# Building a better nanobody against a DUF4258 domain-containing protein, one mutation at a time

The target is a DUF4258 domain-containing protein from Bacillota, and the binder is a nanobody. Residues are numbered sequentially along each chain.

Target sequence: MLDKIRECIKEGKWAMTAHARARAGQRKIKDEEVVYALVNGEILENYPDDPRGPSALILGYTEDKRPLHVVCAFDPSGTLLIITVYEPQPPKWVDEKTRG

Starting nanobody: EVQLVESGGGLVQPGGSLRLSCAASGRTDSIDLMGWFRQAPGKGRELVASIFWVDGFTYYPDSVEGRFTISRDNAKRMVYLQMNSLRAEDTAVYYCAALEDIEFTTDFNYWGQGTQVTVSS

Backbone model:
């Protein structure tokens, strides 16, 4: 999964959903920060039976070390879809790796 | 606050086609994802297709083998399921469903009452 994510980013085969773009704007998360977090991130949770399609939660960090959570999946054409993006915060996340 | 009404179910021969419709009403601006589920007698509900409401991105599980197509018309607040090459095992109650809060849950929040599809000679 991580290798395919990085390949999609490298080839420009990715898109943000309208939901993800709206949330990134509200949260002042730039596209380059999302890309950096995805390329250098790790899979935190895997959702193979997600009714949105097989998806994963990626934990990555911005260059200035802020944690980002990126939920992503692949569409039928193999394009990486960024479903949502946020900085993990209490109370839902105790830290960037631990659910509250 | 979101209401879903399915239509288009019925009796169809094996190999035939059927198009289901789902009318959404209420506060539809908050919907992120729409889906079609089915439930055969004695089985749990299973997803057969989903679509991101605004973007139109789709997902299909392998079980439908490319025979079903989900689509939507946001202006009419409609979601459709085109079912082709129908088989007896596609017999089920089909439900339209909506998900409002994509960040917190993968469980759909709103459900229609269902429409019966029966595939029989």
């Amino acid at each position: 999964m991580l290798d395919k994510i990085r390949e999609c980013i490298k080839e420009g085969k990715w898109a943000m959903t309208a939901h993800a773009r709206a949330r990134a704007g509200q949260r002042k998360i730039k596209d380059e920060e999302v890309v950096y977090a995805l390329v250098n991130g790790e899979i935190l949770e895997n959702y193979p039976d997600d009714p949105r399609g097989p998806s994963a939660l990626i934990l990555g960090y911005t260059e200035d070390k802020r944690p980002l959570h990126v939920v992503c999946a692949f569409d039928p054409s193999g394009t990486l879809l960024i479903i949502t993006v946020y900085e993990p915060q209490p109370p839902k996340w105790v830290d960037e790796k631990t659910r509250g | 606050e979101v209401q879903l009404v399915e239509s288009g179910g019925g009796l169809v021969q094996p190999g035939g086609s059927l198009r289901l419709s789902c009318a959404a009403s209420g506060r539809t601006d908050s919907i992120d994802l729409m889906g079609w589920f089915r439930q055969a007698p004695g089985k749990g509900r299973e997803l057969v297709a989903s679509i991101f409401w605004v973007d139109g991105f789709t997902y299909y599980p392998d079980s439908v083998e490319g025979r079903f197509t989900i689509s939507r018309d946001n202006a009419k607040r409609m979601v459709y399921l085109q079912m082709n090459s129908l088989r007896a095992e596609d017999t089920a109650v089909y439900y339209c469903a909506a998900l409002e809060d994509i960040e917190f849950t993968t469980d759909f929040n709103y459900w229609g009452q269902g429409t019966q599809v029966t595939v029989s000679s």

Structures and binding outcomes here are all computed; no laboratory affinity measurement backs any of them.

## Step 1: F52P

Basically, F52P pushes predicted binding downward. Position 52 sits in CDR2, where the parent's phenylalanine lies against the target's T17, R52 and I83. That is a broad aromatic surface touching three residues at once. Proline is smaller, has no ring to offer, and stiffens the loop that carries it. The model can't place P52 with confidence, so its contacts can't be read. The likely reason for the drop is the lost aromatic surface, perhaps along with a loop that no longer bends as it did. The starting design stays the parent.

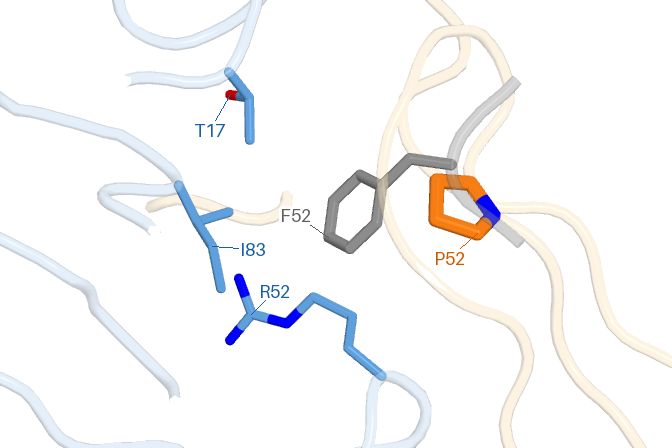
F52P, with the old side chain in gray, the new one in orange and the target's T17, R52 and I83 in blue. Each close-up shows one of several predicted models, with close polar atoms joined by dashes; the description keeps to bonds found in a majority of the models.

## Step 2: F108L

All told, the F108L variant is predicted to bind the target no differently. F108 is near the end of CDR3 and rests against the target's P51, a proline on an exposed loop. Leucine gives up the aromatic ring but stays greasy, and in the model it still touches P51. That probably explains the tie: a nonpolar side chain against a proline seems to be enough here, ring or no ring. A tie doesn't replace the parent, so F108 stays.

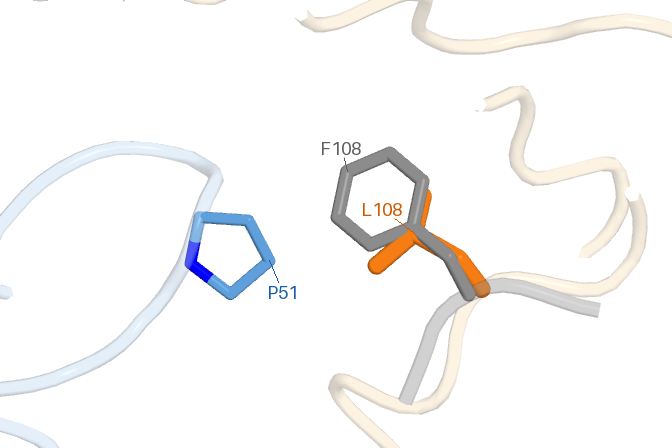
F108L beside the target's P51.

## Step 3: E103L

E103L: predicted binding deteriorates versus the parent. E103, in CDR3, is one of the parent's busiest residues. Its negative charge forms salt bridges with the target's R23 and R27, and it also hydrogen-bonds to T84 and touches it. Leucine is similar in size but has no charge and can't hydrogen-bond through its side chain. The variant's pose is too uncertain to show what L103 does instead. The plausible reading is that two arginines lose their acidic partner and a greasy group can't stand in for it. The parent is unchanged.

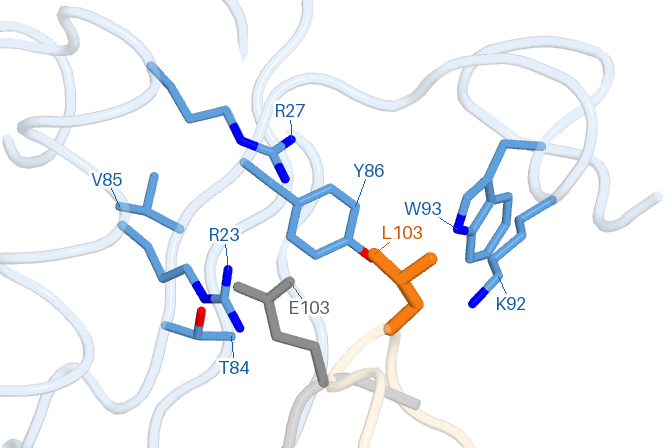
E103L, with the target's R23, R27, T84 and K92 among the residues drawn.

## Step 4: D32E

Let's talk about D32E. It is predicted to help binding to the target. D32 belongs to CDR1, and in the parent it makes only marginal contact with the target's H19. Glutamate keeps the same negative charge on a side chain one carbon longer. In the model, E32 now rests against H19 and hydrogen-bonds to it. Elsewhere, the binder's I102 lets go of the target's I83. The extra length is the likely source of the gain, since the charge hasn't changed. D32E is carried forward, and the design with E32 becomes the parent.

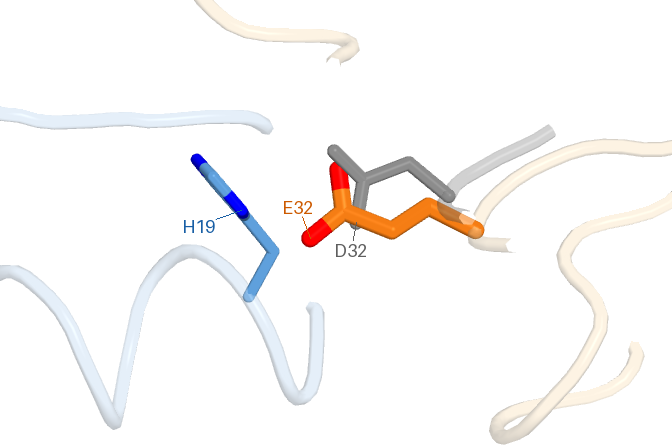
D32E next to the target's H19.

## Step 5: E32Q

Basically, E32Q pushes predicted binding nowhere. The same CDR1 position is now tested for charge: glutamine is about as long as glutamate and still polar, but neutral. In the model, the hydrogen bond to the target's H19 disappears and only a glancing contact remains. Even so, the prediction doesn't move, so that hydrogen bond may be worth less than it looks. Length could be what the two side chains share that matters, though the contacts don't settle it. E32 stays in the parent.

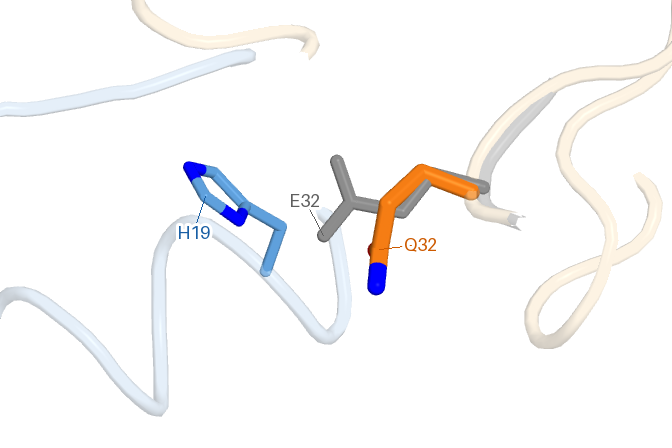
E32Q next to the target's H19.

## Step 6: L33Q

All told, the L33Q variant is predicted to bind the target much more weakly. L33 sits right beside E32 in CDR1, and its greasy side chain lies against the target's R52. Glutamine is close in size but polar, so it trades a nonpolar surface for an amide that wants hydrogen-bonding partners. No trustworthy placement comes out of the model for Q33. The large drop probably reflects the cost of putting a polar group where a nonpolar one was buried. The parent keeps L33.

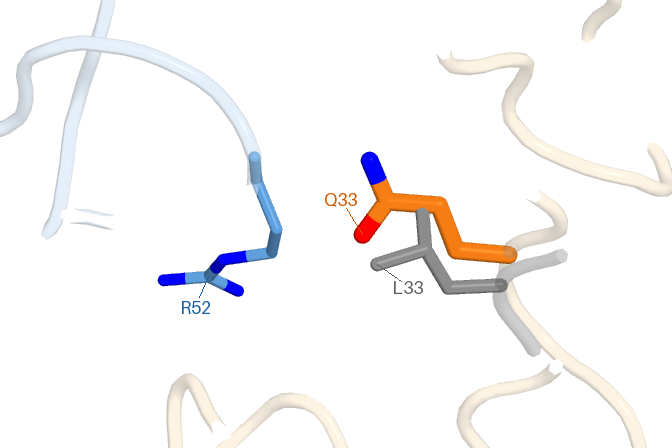
L33Q beside the target's R52.

## Step 7: F57W

F57W: predicted binding holds steady versus the parent. F57, in CDR2, touches the target's T17 and L81. Tryptophan is the larger aromatic, and in the model it keeps L81, drops T17 and picks up A15. One neighbor is swapped for another while the greasy contact with L81 survives, which fits a flat result. The extra bulk is tolerated but seems to buy nothing. F57 stays.

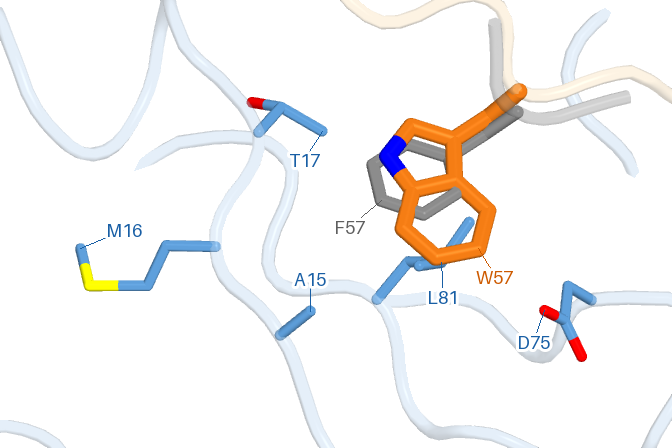
F57W among the target's A15, M16, T17, D75 and L81.

## Step 8: D55E

Let's talk about D55E. It is predicted to hurt binding to the target. D55 is a CDR2 residue that touches the target's T17 and A18, and its side chain hydrogen-bonds to the backbone of A18. Glutamate has the same charge and one more carbon, the very change made at position 32. Here the model gives no reliable pose for the longer side chain. A likely reason is that aspartate already fits its hydrogen bond, and the added length upsets that fit. The parent keeps D55.

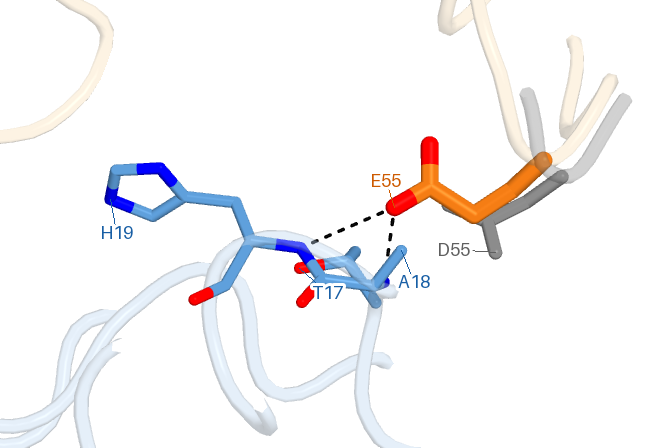
D55E beside the target's T17, A18 and H19.

## Step 9: F108Y

Basically, F108Y pushes predicted binding downward. This returns to the CDR3 position that rests against the target's P51. Tyrosine keeps the ring and adds a hydroxyl, making it slightly larger and more polar. The model loses its confidence in where the side chain goes. Since leucine was tolerated here without any ring, the trouble probably lies in the added hydroxyl, which a greasy contact with proline has little use for. F108 remains in the parent.

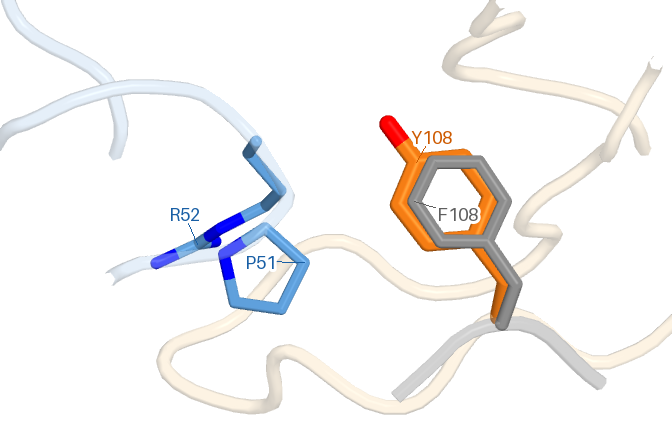
F108Y beside the target's P51 and R52.

## Step 10: V54M

All told, the V54M variant is predicted to bind the target no differently. V54 is in CDR2 and lies against the target's A18, a small helix residue. Methionine is longer and more flexible but equally nonpolar. In the model it makes only slight contact with A18, yet the prediction stays level. This contact is probably a minor contributor, so loosening it costs little. V54 stays.

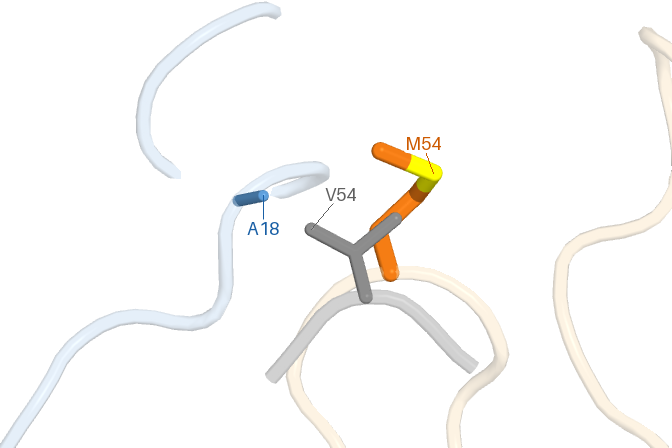
V54M beside the target's A18.

## Step 11: S50I

S50I: predicted binding deteriorates sharply versus the parent. S50 opens CDR2, and its small side chain hydrogen-bonds to the backbone of the target's P51. Isoleucine can't make that bond, and it is a good deal bulkier. The variant has no pose worth trusting, so its new surroundings are unknown. Losing the hydrogen bond and crowding a tight spot would both fit such a large drop, and this one change can't separate them. The parent keeps S50.

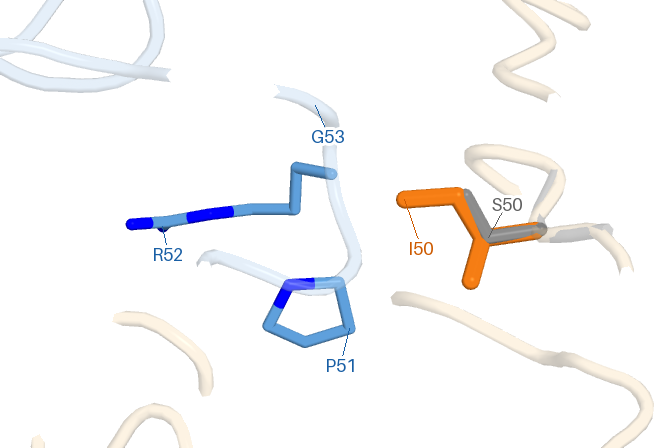
S50I, with the variant laid onto the earlier design's pose, near the target's P51, R52 and G53.

## Step 12: L33V

Let's talk about L33V. It isn't predicted to change binding to the target. Position 33 in CDR1 has already been tried with polar glutamine; valine is nonpolar like leucine, only shorter. In the model, V33 still touches the target's R52, and the binder's T106 gains a contact with the target's D50. Keeping the side chain greasy probably matters more here than its exact size. L33 stays in the parent.

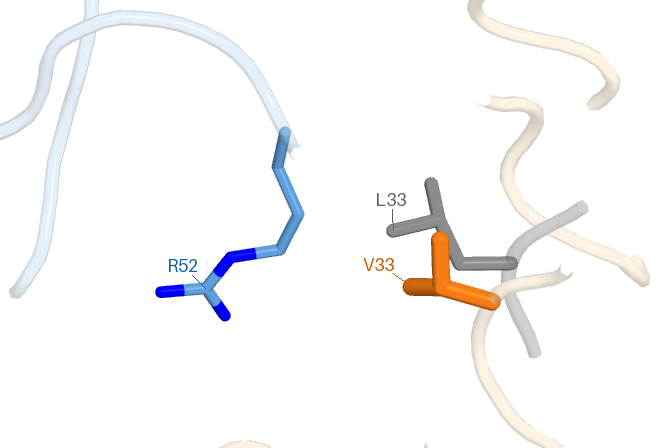
L33V beside the target's R52.

## Step 13: I102E

Basically, I102E pushes predicted binding upward, and by a wide margin. I102 is in CDR3, where its side chain lies against the target's H19 and its backbone hydrogen-bonds to R52. Glutamate replaces that greasy group with a negative charge, and the whole pose shifts. E102's backbone now hydrogen-bonds to the target's R23. Around it, E32 trades its hydrogen bond with H19 for a salt bridge to R52, L33 reaches P51, and E103 swaps its salt bridge with R23 for one with K92. F57 loses T17. An extra acid probably suits a surface this rich in arginine, although the shift makes it hard to credit any single contact. I102E is carried forward, and the parent now has E32 and E102.

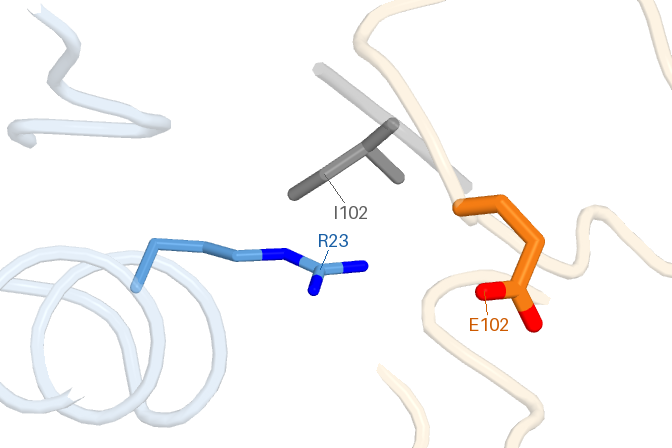
I102E near the target's R23, with the old binder laid onto the new pose.

## Step 14: F52Y

All told, the F52Y variant is predicted to bind the target more weakly. In the new parent, F52 touches the target's T17 and R52. Tyrosine adds a hydroxyl, and in the model it touches H19 and R52 and also hydrogen-bonds to R52. The pose shifts again, however. E32 moves its salt bridge from R52 to R23 and comes away from H19, V54 loses A18, and D55 picks up H19. The new hydrogen bond apparently doesn't pay for this reshuffling. F52 stays.

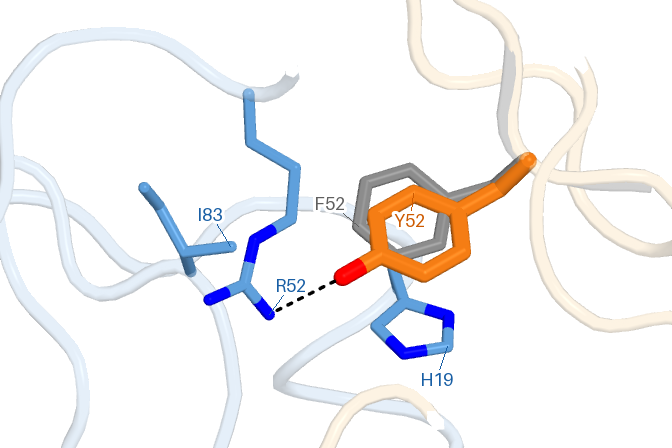
F52Y near the target's H19, R52 and I83, with the old binder laid onto the new pose.

## Step 15: F57I

F57I: predicted binding improves over the parent. By now, F57 in CDR2 touches only the target's L81. Isoleucine is smaller and not aromatic, but it is still fully nonpolar, and it keeps that contact. Elsewhere the binder's L99 now reaches the target's R52, and T106 reaches Y47. A compact, branched side chain may simply suit L81 better than a flat ring, perhaps letting the neighbors settle in. F57I is carried forward, so the parent now has E32, I57 and E102.

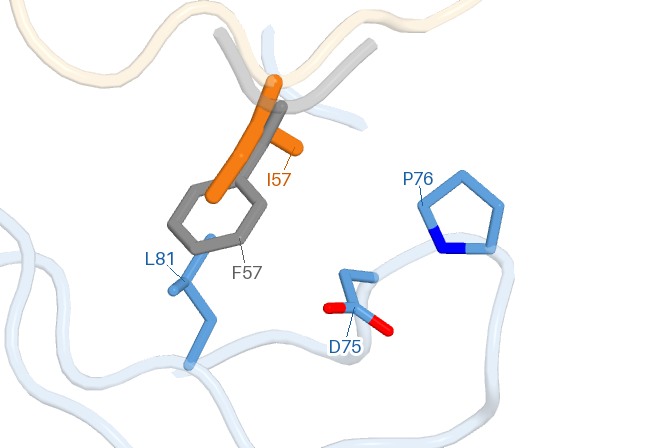
F57I among the target's D75, P76 and L81.

## Step 16: D55E

Let's talk about D55E. It isn't predicted to change binding to the target this time. The mutation is the same one tried earlier in CDR2, now in a different parent. In the model, E55 does just what D55 did: it touches the target's T17 and hydrogen-bonds to the backbone of A18. With the contacts intact, a level result makes sense. The altered parent seems to leave room for the longer acid. A tie changes nothing, so D55 stays.

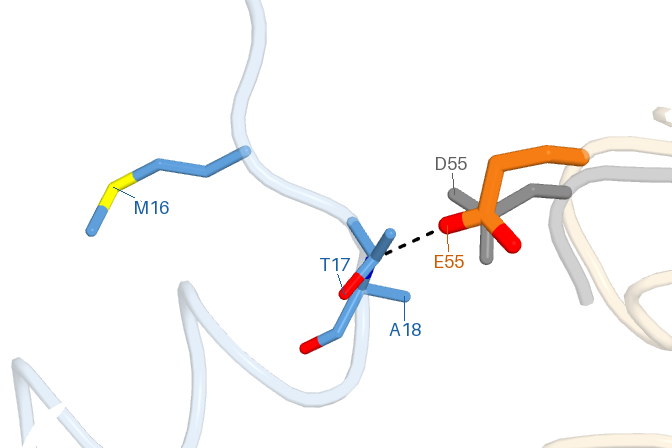
D55E beside the target's M16, T17 and A18.

## Step 17: E103I

E103I basically pushes predicted binding nowhere. Since the pose shifted, E103 in CDR3 has bridged the target's K92 rather than its arginines. Isoleucine can't form a salt bridge, but in the model it rests against Y86, while the binder's D101 gains a hydrogen bond to H19. Those new contacts may offset the lost charge pair. A greasy swap failed here in the earlier pose, so the acid probably matters less now that E102 sits next door. E103 stays.

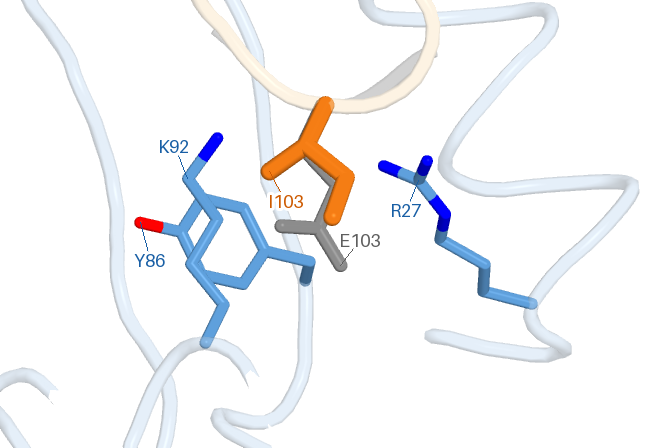
E103I near the target's R27, Y86 and K92.

## Step 18: T105L

All told, the T105L variant is predicted to bind the target more weakly. T105 in CDR3 hydrogen-bonds to the target's R52 through its backbone, and L105 keeps that bond. The model even adds contacts nearby, from D101 to H19 and from E103 to K92. Nothing in these contacts explains the drop. T105 stays in the parent.

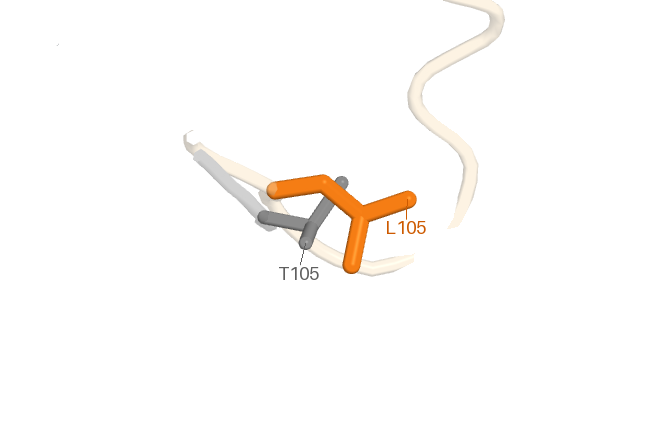
T105L, where no target residue lies close enough to be drawn.

## The best design

The overall best is the design from the F57I step. It carries D32E, F57I and I102E, and is predicted to bind far better than the starting nanobody.

Final nanobody: EVQLVESGGGLVQPGGSLRLSCAASGRTDSIELMGWFRQAPGKGRELVASIFWVDGITYYPDSVEGRFTISRDNAKRMVYLQMNSLRAEDTAVYYCAALEDEEFTTDFNYWGQGTQVTVSS

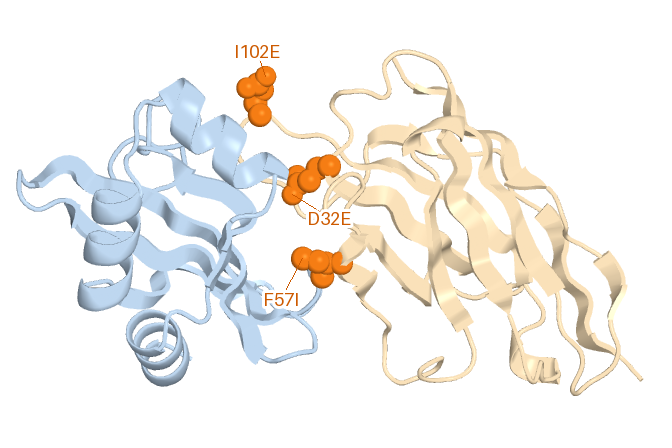
The whole final complex, with the target in pale blue, the binder in pale orange and the side chains that differ from the start as orange spheres.

## What this target wants from a binder

The predictions favor a binder that brings acids to the target's basic residues and small or greasy side chains to its P51 loop. In the final model, E32 bridges R52, E102 bridges R23 and E103 bridges K92. Glutamate at 102 brought the largest gain. At 32, the longer glutamate beat aspartate, but neutral glutamine matched it before the pose shifted, so charge there is unproven. At 103, an acid looked important early on and dispensable later.

Around P51 and R52, position 33 should stay nonpolar: valine matched leucine, while glutamine fell far behind. Position 108 accepts phenylalanine or leucine but not tyrosine. Position 50 favors a small serine that can hydrogen-bond to P51's backbone, and bulky isoleucine is best avoided.

In the rest of CDR2, phenylalanine at 52 outdid both proline and tyrosine. Position 57 wants a nonpolar side chain against L81, with isoleucine the best one tried. An acid at 55 holds A18's backbone; aspartate is the safer choice, as glutamate matched it only in the later parent. Position 54 looks forgiving between valine and methionine. Threonine is favored over leucine at 105, for reasons the contacts don't show.